A binder for this site on a MutT/nudix family phosphohydrolase from the Parcubacteria group faced a mixed chemical problem. The surface combined a strand edge, nonpolar and aromatic side chains, and charges of both signs, and any polar group that a binder covered would need a partner in place of water. All structures and binding outcomes described here were predicted by computation, and none was measured in an assay.

Target sequence: MKQRVSAIIIDGDKILLIRRVKPEAEYYTLPGGTVEEGESLESAMIREAKEELSVDVKISKLLFEINSDERIDYYFLIESFTGTLELGGPEKERVTKNNQYHLEWVSKKDFESLDAFYPNPSSAKEKLVAIWK

Starting minibinder, 86 residues: DEPLRLSVRYEFEIVEEDGKYSVKVTAIWSNLQDPSVPPERNVSYWRAKKIGEDLFRAHILLPGPEMSEYEVIIDWKGKVTATRLN

Folding the sequences together gives this model.
């Protein structure tokens, strides 16, 4: 069973997303990656944040998960981070004209109206929006 | 407050309109915490090529936890083979 972890990072009124740009699609998703063999979910989340975002994170809690036939994706609310956010690791190395990754802070207002965000079931989006105070 | 637990599964159907073929992909989202909540359905259509008398191929993006690229081989009886292309 493949497992993935994704980070929900909110700073003020903004959430950190990755904008993906491909010839066939432009969409937003949460930063994250694959859990390695023998690795706990929490250790994977900390490692992925360091590798992909160049920051050290403190996890608050698991907010939601998505189960499919071949994998489970876990979404962790991040309490705090230290360091300067910078796209790194495999995503930085795979950036091409036809496959672009951009780290973006997106306001609550813009996120609420964002149609091309994945995962896209309304319950997941509602759970995310509920985090903002 | 408990984490939200969702599942997703996919249904595939070959459809024809005006001599053109498409694979209809239905993503079905279920709330694993509360079975009384009706599933949410999201539908998309992907151009298909006929590759045999009863056989069709399409390249699709499945909108799940992330957008994943798949090759789908499907027949009129609904037999589906989906192969991840990452």
């Amino acid at each position: 069973m493949k497992q993935r972890v994704s980070a929900i990072i909110i700073d003020g009124d903004k959430i950190l997303l990755i904008r993906r740009v491909k010839p066939e699609a432009e969409y937003y998703t949460l930063p994250g990656g694959t859990v390695e063999e023998g690795e706990s979910l929490e250790s994977a989340m900390i490692r992925e944040a360091k590798e992909e975002l160049s920051v050290d994170v403190k996890i608050s809690k698991l907010l939601f998960e998505i189960n499919s036939d071949e994998r489970i994706d876990y979404y962790f609310l991040i309490e705090s981070f230290t360091g300067t956010l910078e796209l790194g690791g495999p995503e930085k190395e795979r950036v091409t004209k036809n496959n672009q990754y951009h780290l973006e802070w997106v306001s609550k207002k813009d996120f609420e109206s964002l149609d091309a965000f994945y995962p896209n079931p309304s319950s997941a989006k509602e759970k995310l929006v509920a985090i903002w105070k | 407050d408990e984490p939200l637990r969702l599942s997703v599964r996919y249904e595939f159907e070959i459809v024809e309109e005006d001599g053109k073929y498409s694979v209809k992909v239905t993503a079905i989202w279920s709330n694993l915490q509360d079975p009384s909540v009706p599933p949410e359905r999201n539908v998309s259509y992907w151009r298909a090529k006929k590759i045999g008398e009863d056989l069709f191929r399409a390249h699709i993006l499945l909108p799940g936890p992330e957008m994943s690229e798949y090759e789908v081989i499907i027949d009129w009886k609904g037999k589906v083979t989906a192969t991840r292309l990452n």

Each design was made from, and compared with, the best sequence up to that point, called the baseline.

## Design 1: positions 1 and 29

Binder Asp1 was changed to Glu, and Trp29 to Tyr. Asp1 had only grazed target Lys61 and Lys127, while Trp29, in the second strand, lay against target Ile66 and Pro121. Predicted affinity was essentially unchanged, and the starting sequence remained the baseline. Glu1 found no steady partner, and Tyr29 preserved the ring packing. Gains elsewhere, including binder Leu6 against target Pro121, may have been offset by losses such as the salt bridge from binder Glu66 to target Arg71.

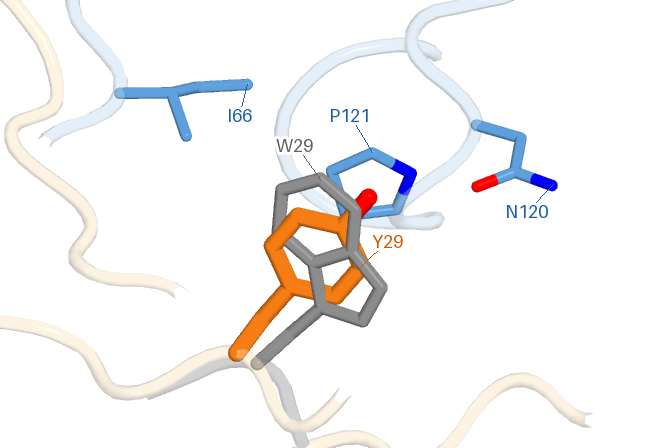
Trp29 to Tyr, with the old side chain in gray, the new one in orange, and target Ile66, Asn120 and Pro121 in blue. Only one of the repeated predictions is pictured each time, with dashes for its possible hydrogen bonds; the description keeps to bonds found in a majority of the models.

## Design 2: position 2

Binder Glu2, in the N-terminal loop, was changed to Leu. It had formed a backbone hydrogen bond with target Lys127. The substitution left predicted affinity about level and was not kept. Leu2 merely brushed Lys127, suggesting that this peripheral bond contributed little.

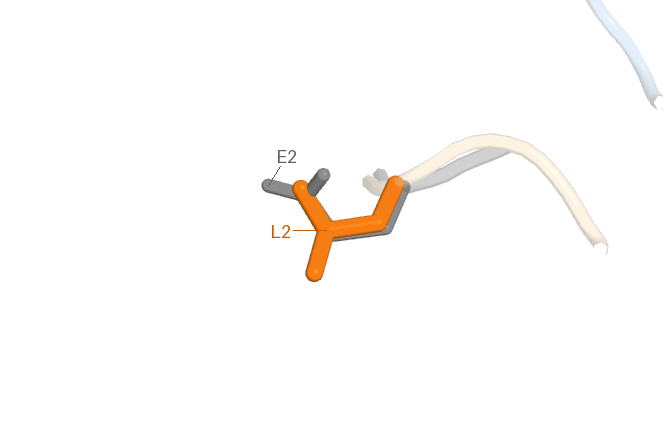
Glu2 to Leu, with no target residue near enough to be drawn.

## Design 3: position 77

Lys77 to Asn removed a charge from a binder loop residue that had no lasting contact with the target. No appreciable change in predicted affinity followed, and the baseline stood. Asn77 was equally uninvolved, which probably explained the tolerance.

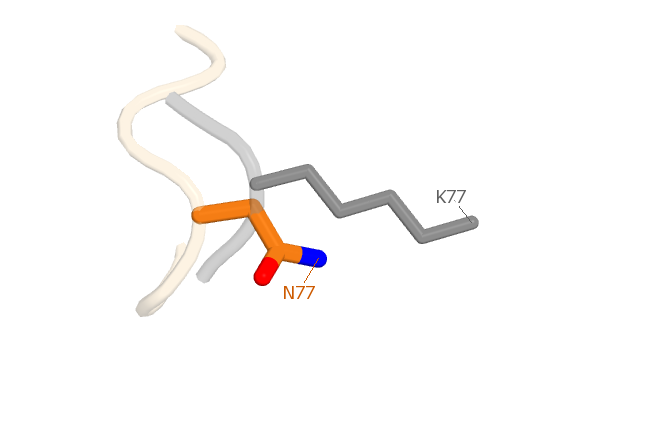
Lys77 to Asn, with no target residue within drawing range.

## Design 4: position 68

Binder Ser68, a sixth-strand residue without a steady target partner, was changed to Ala. Predicted affinity stayed much the same, so Ser68 was retained. Alanine also made no persistent contact, and the hydroxyl group appeared dispensable.

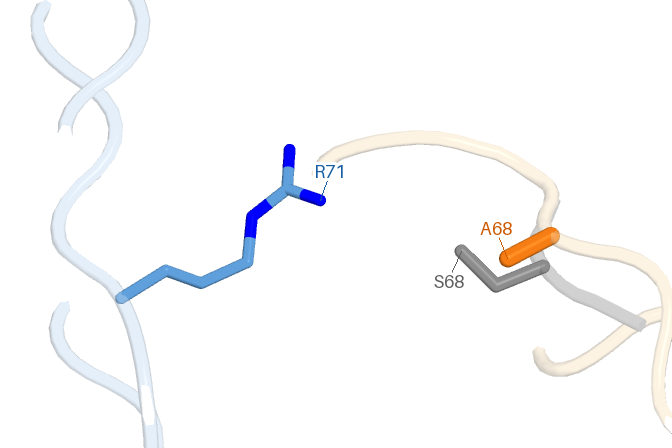
Ser68 to Ala, shown with target Arg71.

## Design 5: position 84

Arg84 to Phe altered the binder's seventh strand, where the arginine had sat near the like charge of target Arg71. This design roughly matched the baseline in predicted affinity and was set aside. Phe84 did not engage the target. Any relief of repulsion may have been small, or cancelled as binder Glu66 came close to another acid, target Asp73.

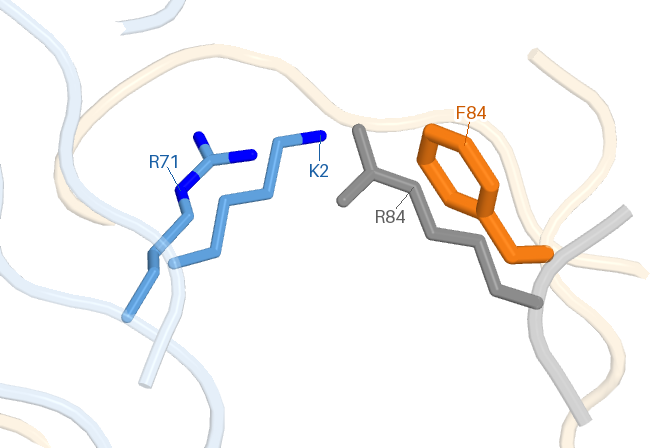
Arg84 to Phe, shown with target Lys2 and Arg71.

## Design 6: position 65

Binder Pro65, a loop residue resting on target Ile66 and Asp73, was changed to Val. Predicted affinity hardly moved, and the proline stayed. Val65 lay against target Asp73 and Tyr75, apparently trading one packing arrangement for another of similar worth.

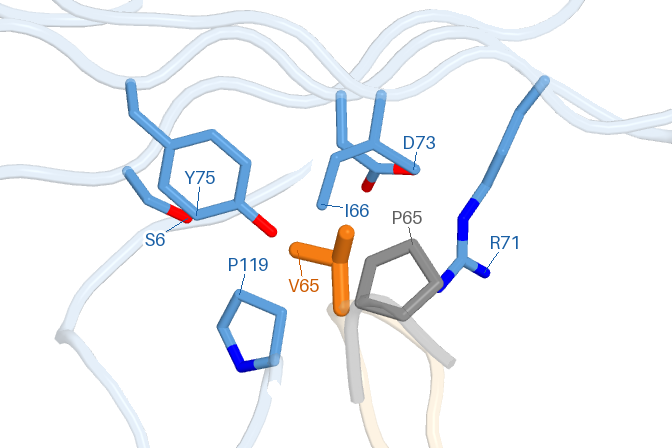
Pro65 to Val, with target residues including Ile66, Asp73 and Tyr75.

## Design 7: position 6

Leu6 to Glu was made in the binder's first strand, where the leucine's backbone had paired with those of target Glu65 and Asn67. Predicted affinity decreased sharply, and the substitution was discarded. The variant could not be placed reliably on the target, so its contacts were unknown. A likely cause was the cost of stripping water from a carboxylate beside the nonpolar target residues Ile66, Pro121 and Ala124.

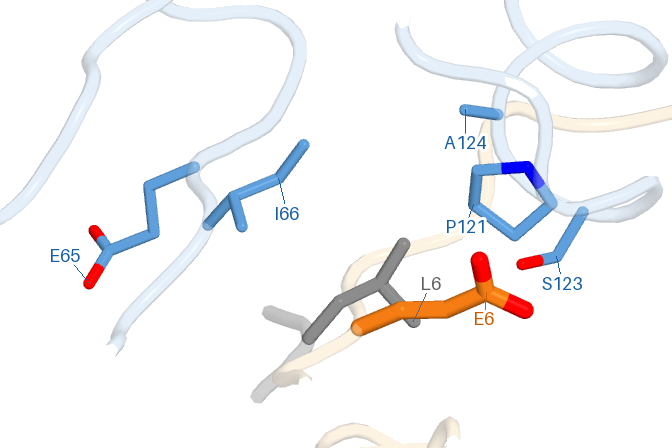
Leu6 to Glu, overlaid on the earlier design's pose, with target Glu65, Ile66, Pro121, Ser123 and Ala124.

## Design 8: positions 63 and 76

Two binder loop substitutions were combined, Pro63 to Gly and Trp76 to Lys. Pro63 had leaned on target Tyr118, whereas Trp76 had no steady target contact. Predicted affinity increased, and the design became the baseline.

Gly63 made a backbone hydrogen bond to target Arg71, while Lys76 stayed out of the interface. Binder Leu61 now covered target Tyr118, His59 met target Glu24, and Leu6 reached target Pro121. Binder Pro65 left target Ile66 and Asp73, and Glu66 lost its salt bridge to target Arg4. Glycine permits backbone angles that proline forbids and may have let the loop settle differently, although neither substitution was tested alone.

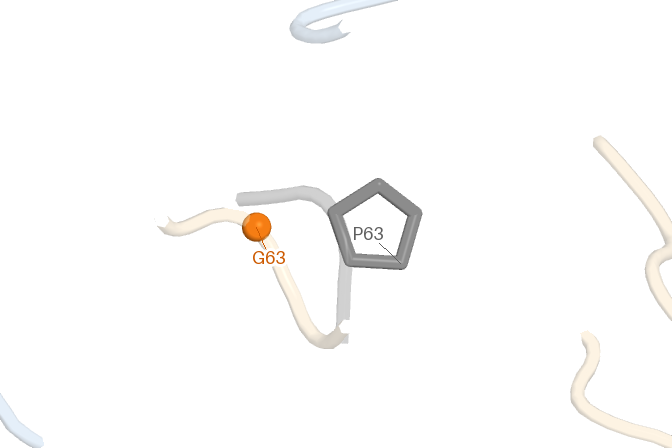
Pro63 to Gly, with the old binder overlaid on the new pose and no target residue close enough to be drawn.

## Design 9: position 61

Binder Leu61, which lay in a loop against target Tyr27 and Tyr118, was changed to Met. The result was a decrease in predicted affinity, and leucine was kept. Met61 only skimmed target Lys22 and Ala25. Hydrogen bonds from binder Pro65 and Glu66 to target Tyr27 and Tyr101, respectively, also disappeared, and new polar contacts elsewhere did not compensate. Branched leucine probably seated the loop on the two rings better than flexible methionine could.

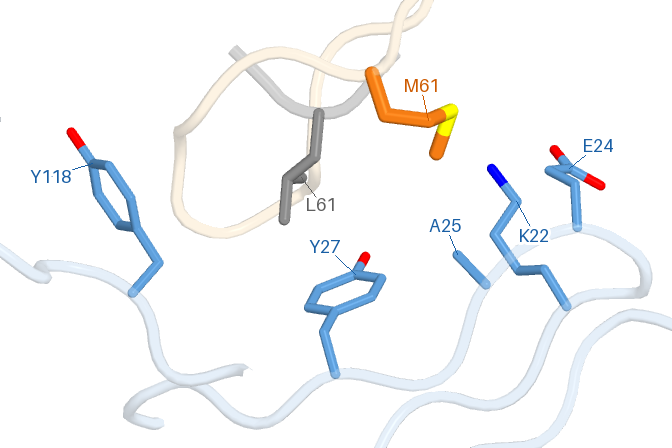
Leu61 to Met, shown with target Lys22, Glu24, Ala25, Tyr27 and Tyr118.

## Design 10: position 29

Binder Trp29, still resting on target Ile66 and Pro121, was changed to Tyr, this time alone. Predicted affinity increased, and Tyr29 joined Gly63 and Lys76 in the baseline.

Tyrosine kept both packing partners and added a hydrogen bond to target Asn120. Binder Leu4 and Val8 gained contacts with target Ala124 and Ile66, respectively, although the bond from Gly63 to target Arg71 was lost. A ring tipped with a hydroxyl seemed to suit this nonpolar patch and its polar rim. Tyr29 had not made the Asn120 bond in design 1, so its benefit may have depended on the design 8 substitutions, or been masked earlier by Glu1.

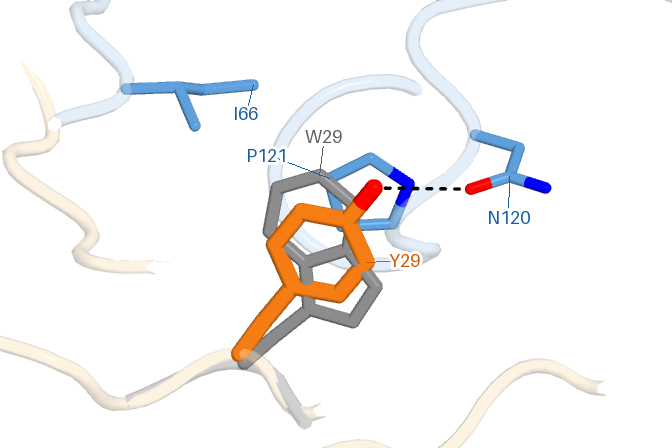
Trp29 to Tyr, shown with target Ile66, Asn120 and Pro121.

## Design 11: position 40

Glu40 to Ala shortened a side chain in the binder's third strand. The glutamate had lain across target Pro121 and Ser122 and hydrogen-bonded to the backbone of Ser122 and Ser123. With alanine, predicted affinity decreased, and the design was dropped. Ala40 scarcely reached Ser122, and the bond between binder Tyr29 and target Asn120 vanished. A methyl group cannot accept hydrogen bonds from backbone amides, so the substitution probably removed a polar anchor.

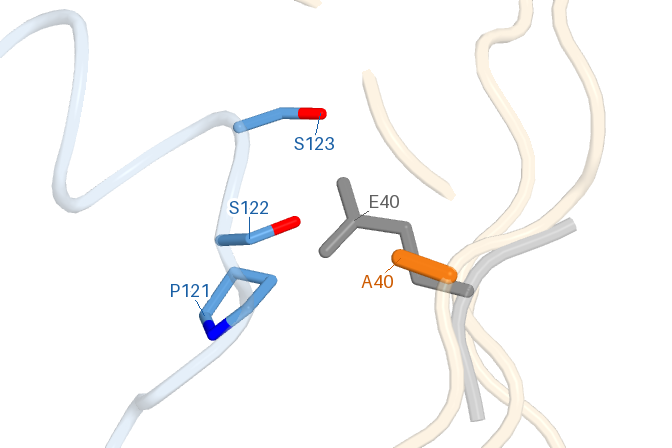
Glu40 to Ala, shown with target Pro121, Ser122 and Ser123.

## Design 12: positions 2 and 42

Binder Glu2 was changed to Ile, and Asn42 to Trp. Glu2 had its backbone bond with target Lys127, and Asn42, in the third strand, hydrogen-bonded to both the backbone and side chain of target Asn120. The pair decreased predicted affinity and was not carried forward. Ile2 kept its bond, whereas Trp42 lay on Asn120 and Pro121 without hydrogen bonding, and binder Leu61 lost target Tyr118. Exchanging a well-matched amide for bulk was the likelier cause, though the two effects were not separated.

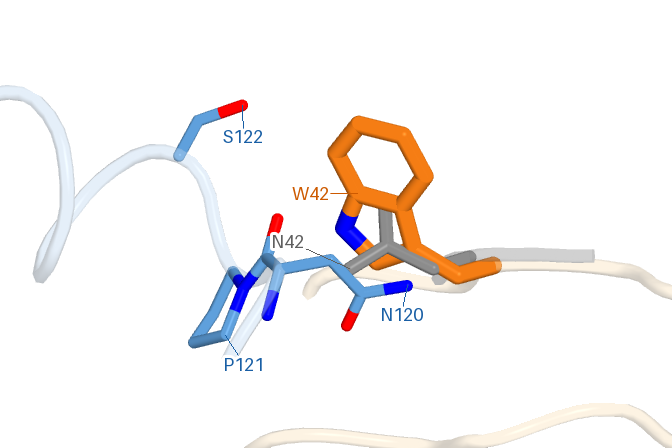
Asn42 to Trp, shown with target Asn120, Pro121 and Ser122.

## Design 13: positions 6 and 84

Leu6 to Val was combined with Arg84 to Tyr. Besides its strand pairing, binder Leu6 had touched target Ile66 and Pro121, and Arg84 in this baseline formed a salt bridge with target Glu70. Predicted affinity decreased, leaving the baseline in place. Val6 preserved the pairing and the Ile66 contact but fell short of Pro121, and Tyr84 had no steady partner. Either loss could have contributed.

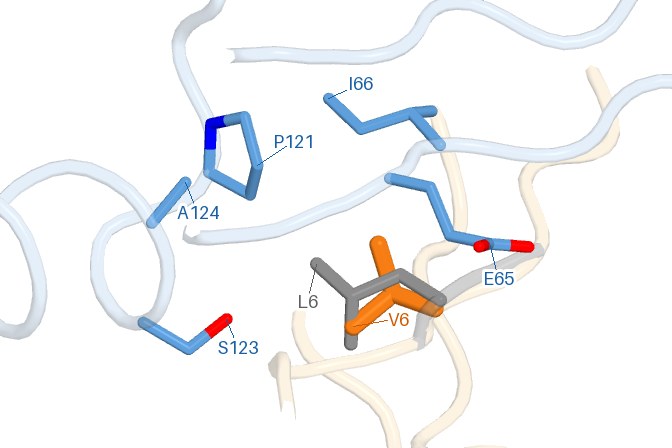
Leu6 to Val, shown with target Glu65, Ile66, Pro121, Ser123 and Ala124.

## Design 14: positions 3 and 66

In two binder loops, Pro3 was changed to Leu and Glu66 to Arg. Pro3 had rested on target Leu62. Glu66, though near target Glu91, had formed salt bridges with target Arg20, Lys22 and Arg94 and a hydrogen bond with Tyr101. A decrease in predicted affinity followed, and neither substitution was kept. Leu3 touched both Leu62 and Phe64 of the target, but Arg66 lost the glutamate's partners and faced target Arg4 and Arg94. Charge reversal in this basic region was a plausible cause, although it was not tested alone.

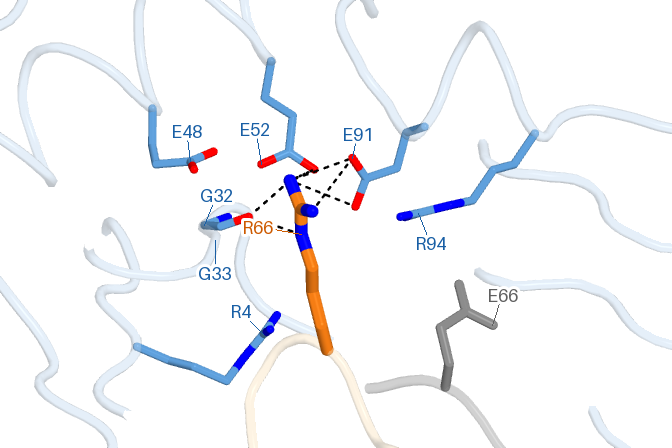
Glu66 to Arg, with the old binder overlaid on the new pose and target residues including Arg4, Glu91 and Arg94.

## Design 15: position 6

Binder Leu6, paired with the target strand and tucked against target Ile66 and Pro121, was changed to His. Predicted affinity decreased by a wide margin, and the baseline was retained. His6 kept the backbone pairing and the Pro121 contact and hydrogen-bonded to target Ser123, but it lost Ile66. The binder also shifted, and its Leu61 left target Tyr118. As with glutamate, a polar side chain appeared poorly suited to this spot.

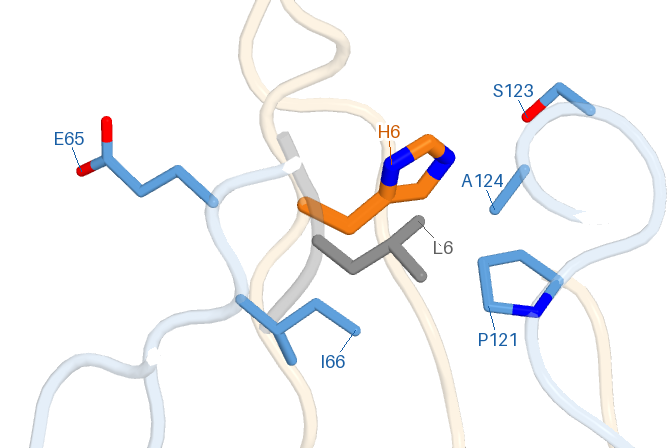
Leu6 to His, shown with target Glu65, Ile66, Pro121, Ser123 and Ala124.

## Design 16: position 59

His59 to Pro was made in the binder's fifth strand, where histidine had touched and hydrogen-bonded to target Glu24. Predicted affinity held about steady, and the substitution was not adopted. Pro59 still touched Glu24 without the hydrogen bond, implying that the bond was worth little.

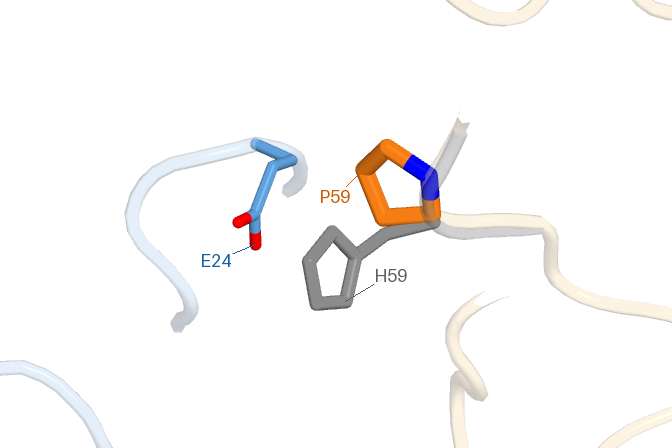
His59 to Pro, shown with target Glu24.

## Design 17: positions 59 and 65

Binder His59 was changed to Ser, and Pro65 to Asp. His59 had engaged target Glu24, while Pro65 lay against target Arg4 and Thr29, with backbone hydrogen bonds to Arg20 and Tyr27. There was little net change in predicted affinity, so the baseline stood. Ser59 lost contact with the target. Asp65 kept the backbone bonds and formed salt bridges with Arg4 and Arg20, but also approached target Glu91. That repulsion, the cost of dehydrating aspartate, or the loss of His59 may have cancelled the gain.

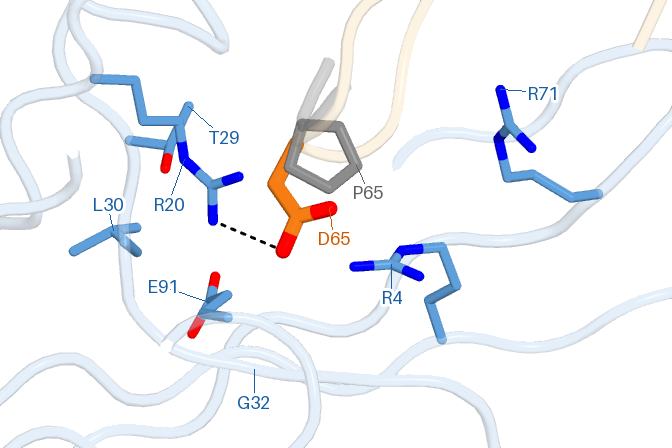
Pro65 to Asp, with target residues including Arg4, Arg20, Thr29 and Glu91.

## Design 18: position 84

Binder Arg84, now paired with target Glu70, was again changed to Phe. Predicted affinity was practically unaltered, and arginine remained. Phe84 made no lasting contact, so the salt bridge appeared expendable. By inference, the decrease in design 13 owed more to Val6 than to Tyr84.

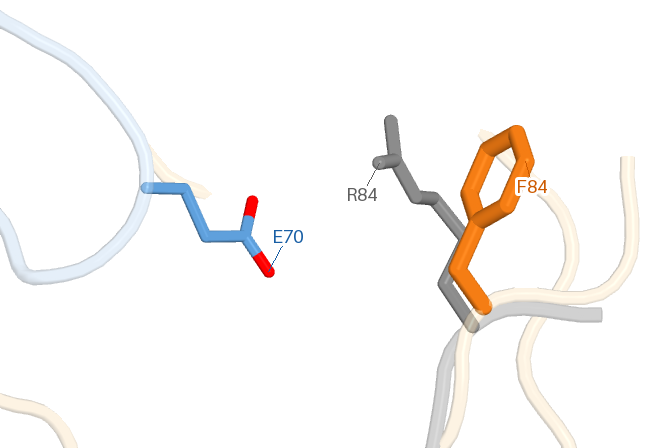
Arg84 to Phe, shown with target Glu70.

## The resulting binder and the target's preferences

Design 10 was the best overall. It carried Trp29 to Tyr, Pro63 to Gly and Trp76 to Lys, with a large increase in predicted affinity over the start and a confidently modelled interface.

Final sequence: DEPLRLSVRYEFEIVEEDGKYSVKVTAIYSNLQDPSVPPERNVSYWRAKKIGEDLFRAHILLGGPEMSEYEVIIDKKGKVTATRLN

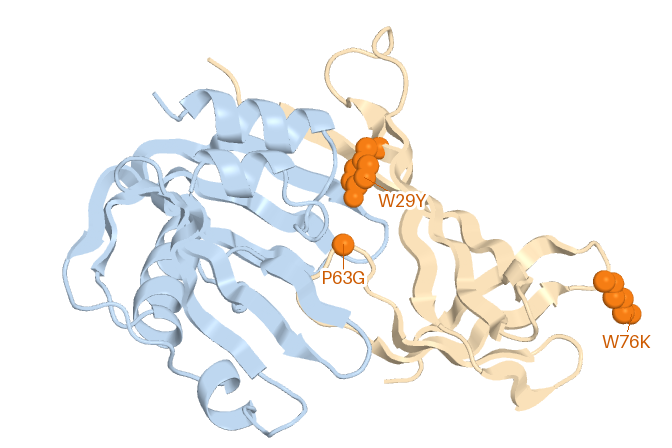
The final complex, with the target in pale blue, the binder in pale orange, and side chains that differ from the start as orange spheres.

The predictions favored a binder whose first strand paired, through Leu4, Leu6 and Val8, with the backbone of target Leu63, Glu65 and Asn67. Binder position 6 called for a nonpolar side chain long enough to reach both Ile66 and Pro121 of the target. Beside it, the preferred arrangement had tyrosine at 29, a carboxylate at 40 and a small amide at 42, all hydrogen-bonding to the target segment from Asn120 to Ser123. In the binder's contact loop, the predictions favored leucine at 61 against target Tyr27 and Tyr118, glycine at 63, and an acid at 66 facing target Arg20, Lys22 and Arg94. The evidence for positions 42, 63 and 66 came only from paired substitutions.

The changes to avoid, on these predictions, were above all polar or charged residues at binder position 6, followed by methionine at 61, truncation at 40 and, less certainly, shortening at 6, bulk at 42 and positive charge at 66. Single substitutions at binder positions 2, 59, 65, 68, 77 and 84 made little difference to predicted affinity.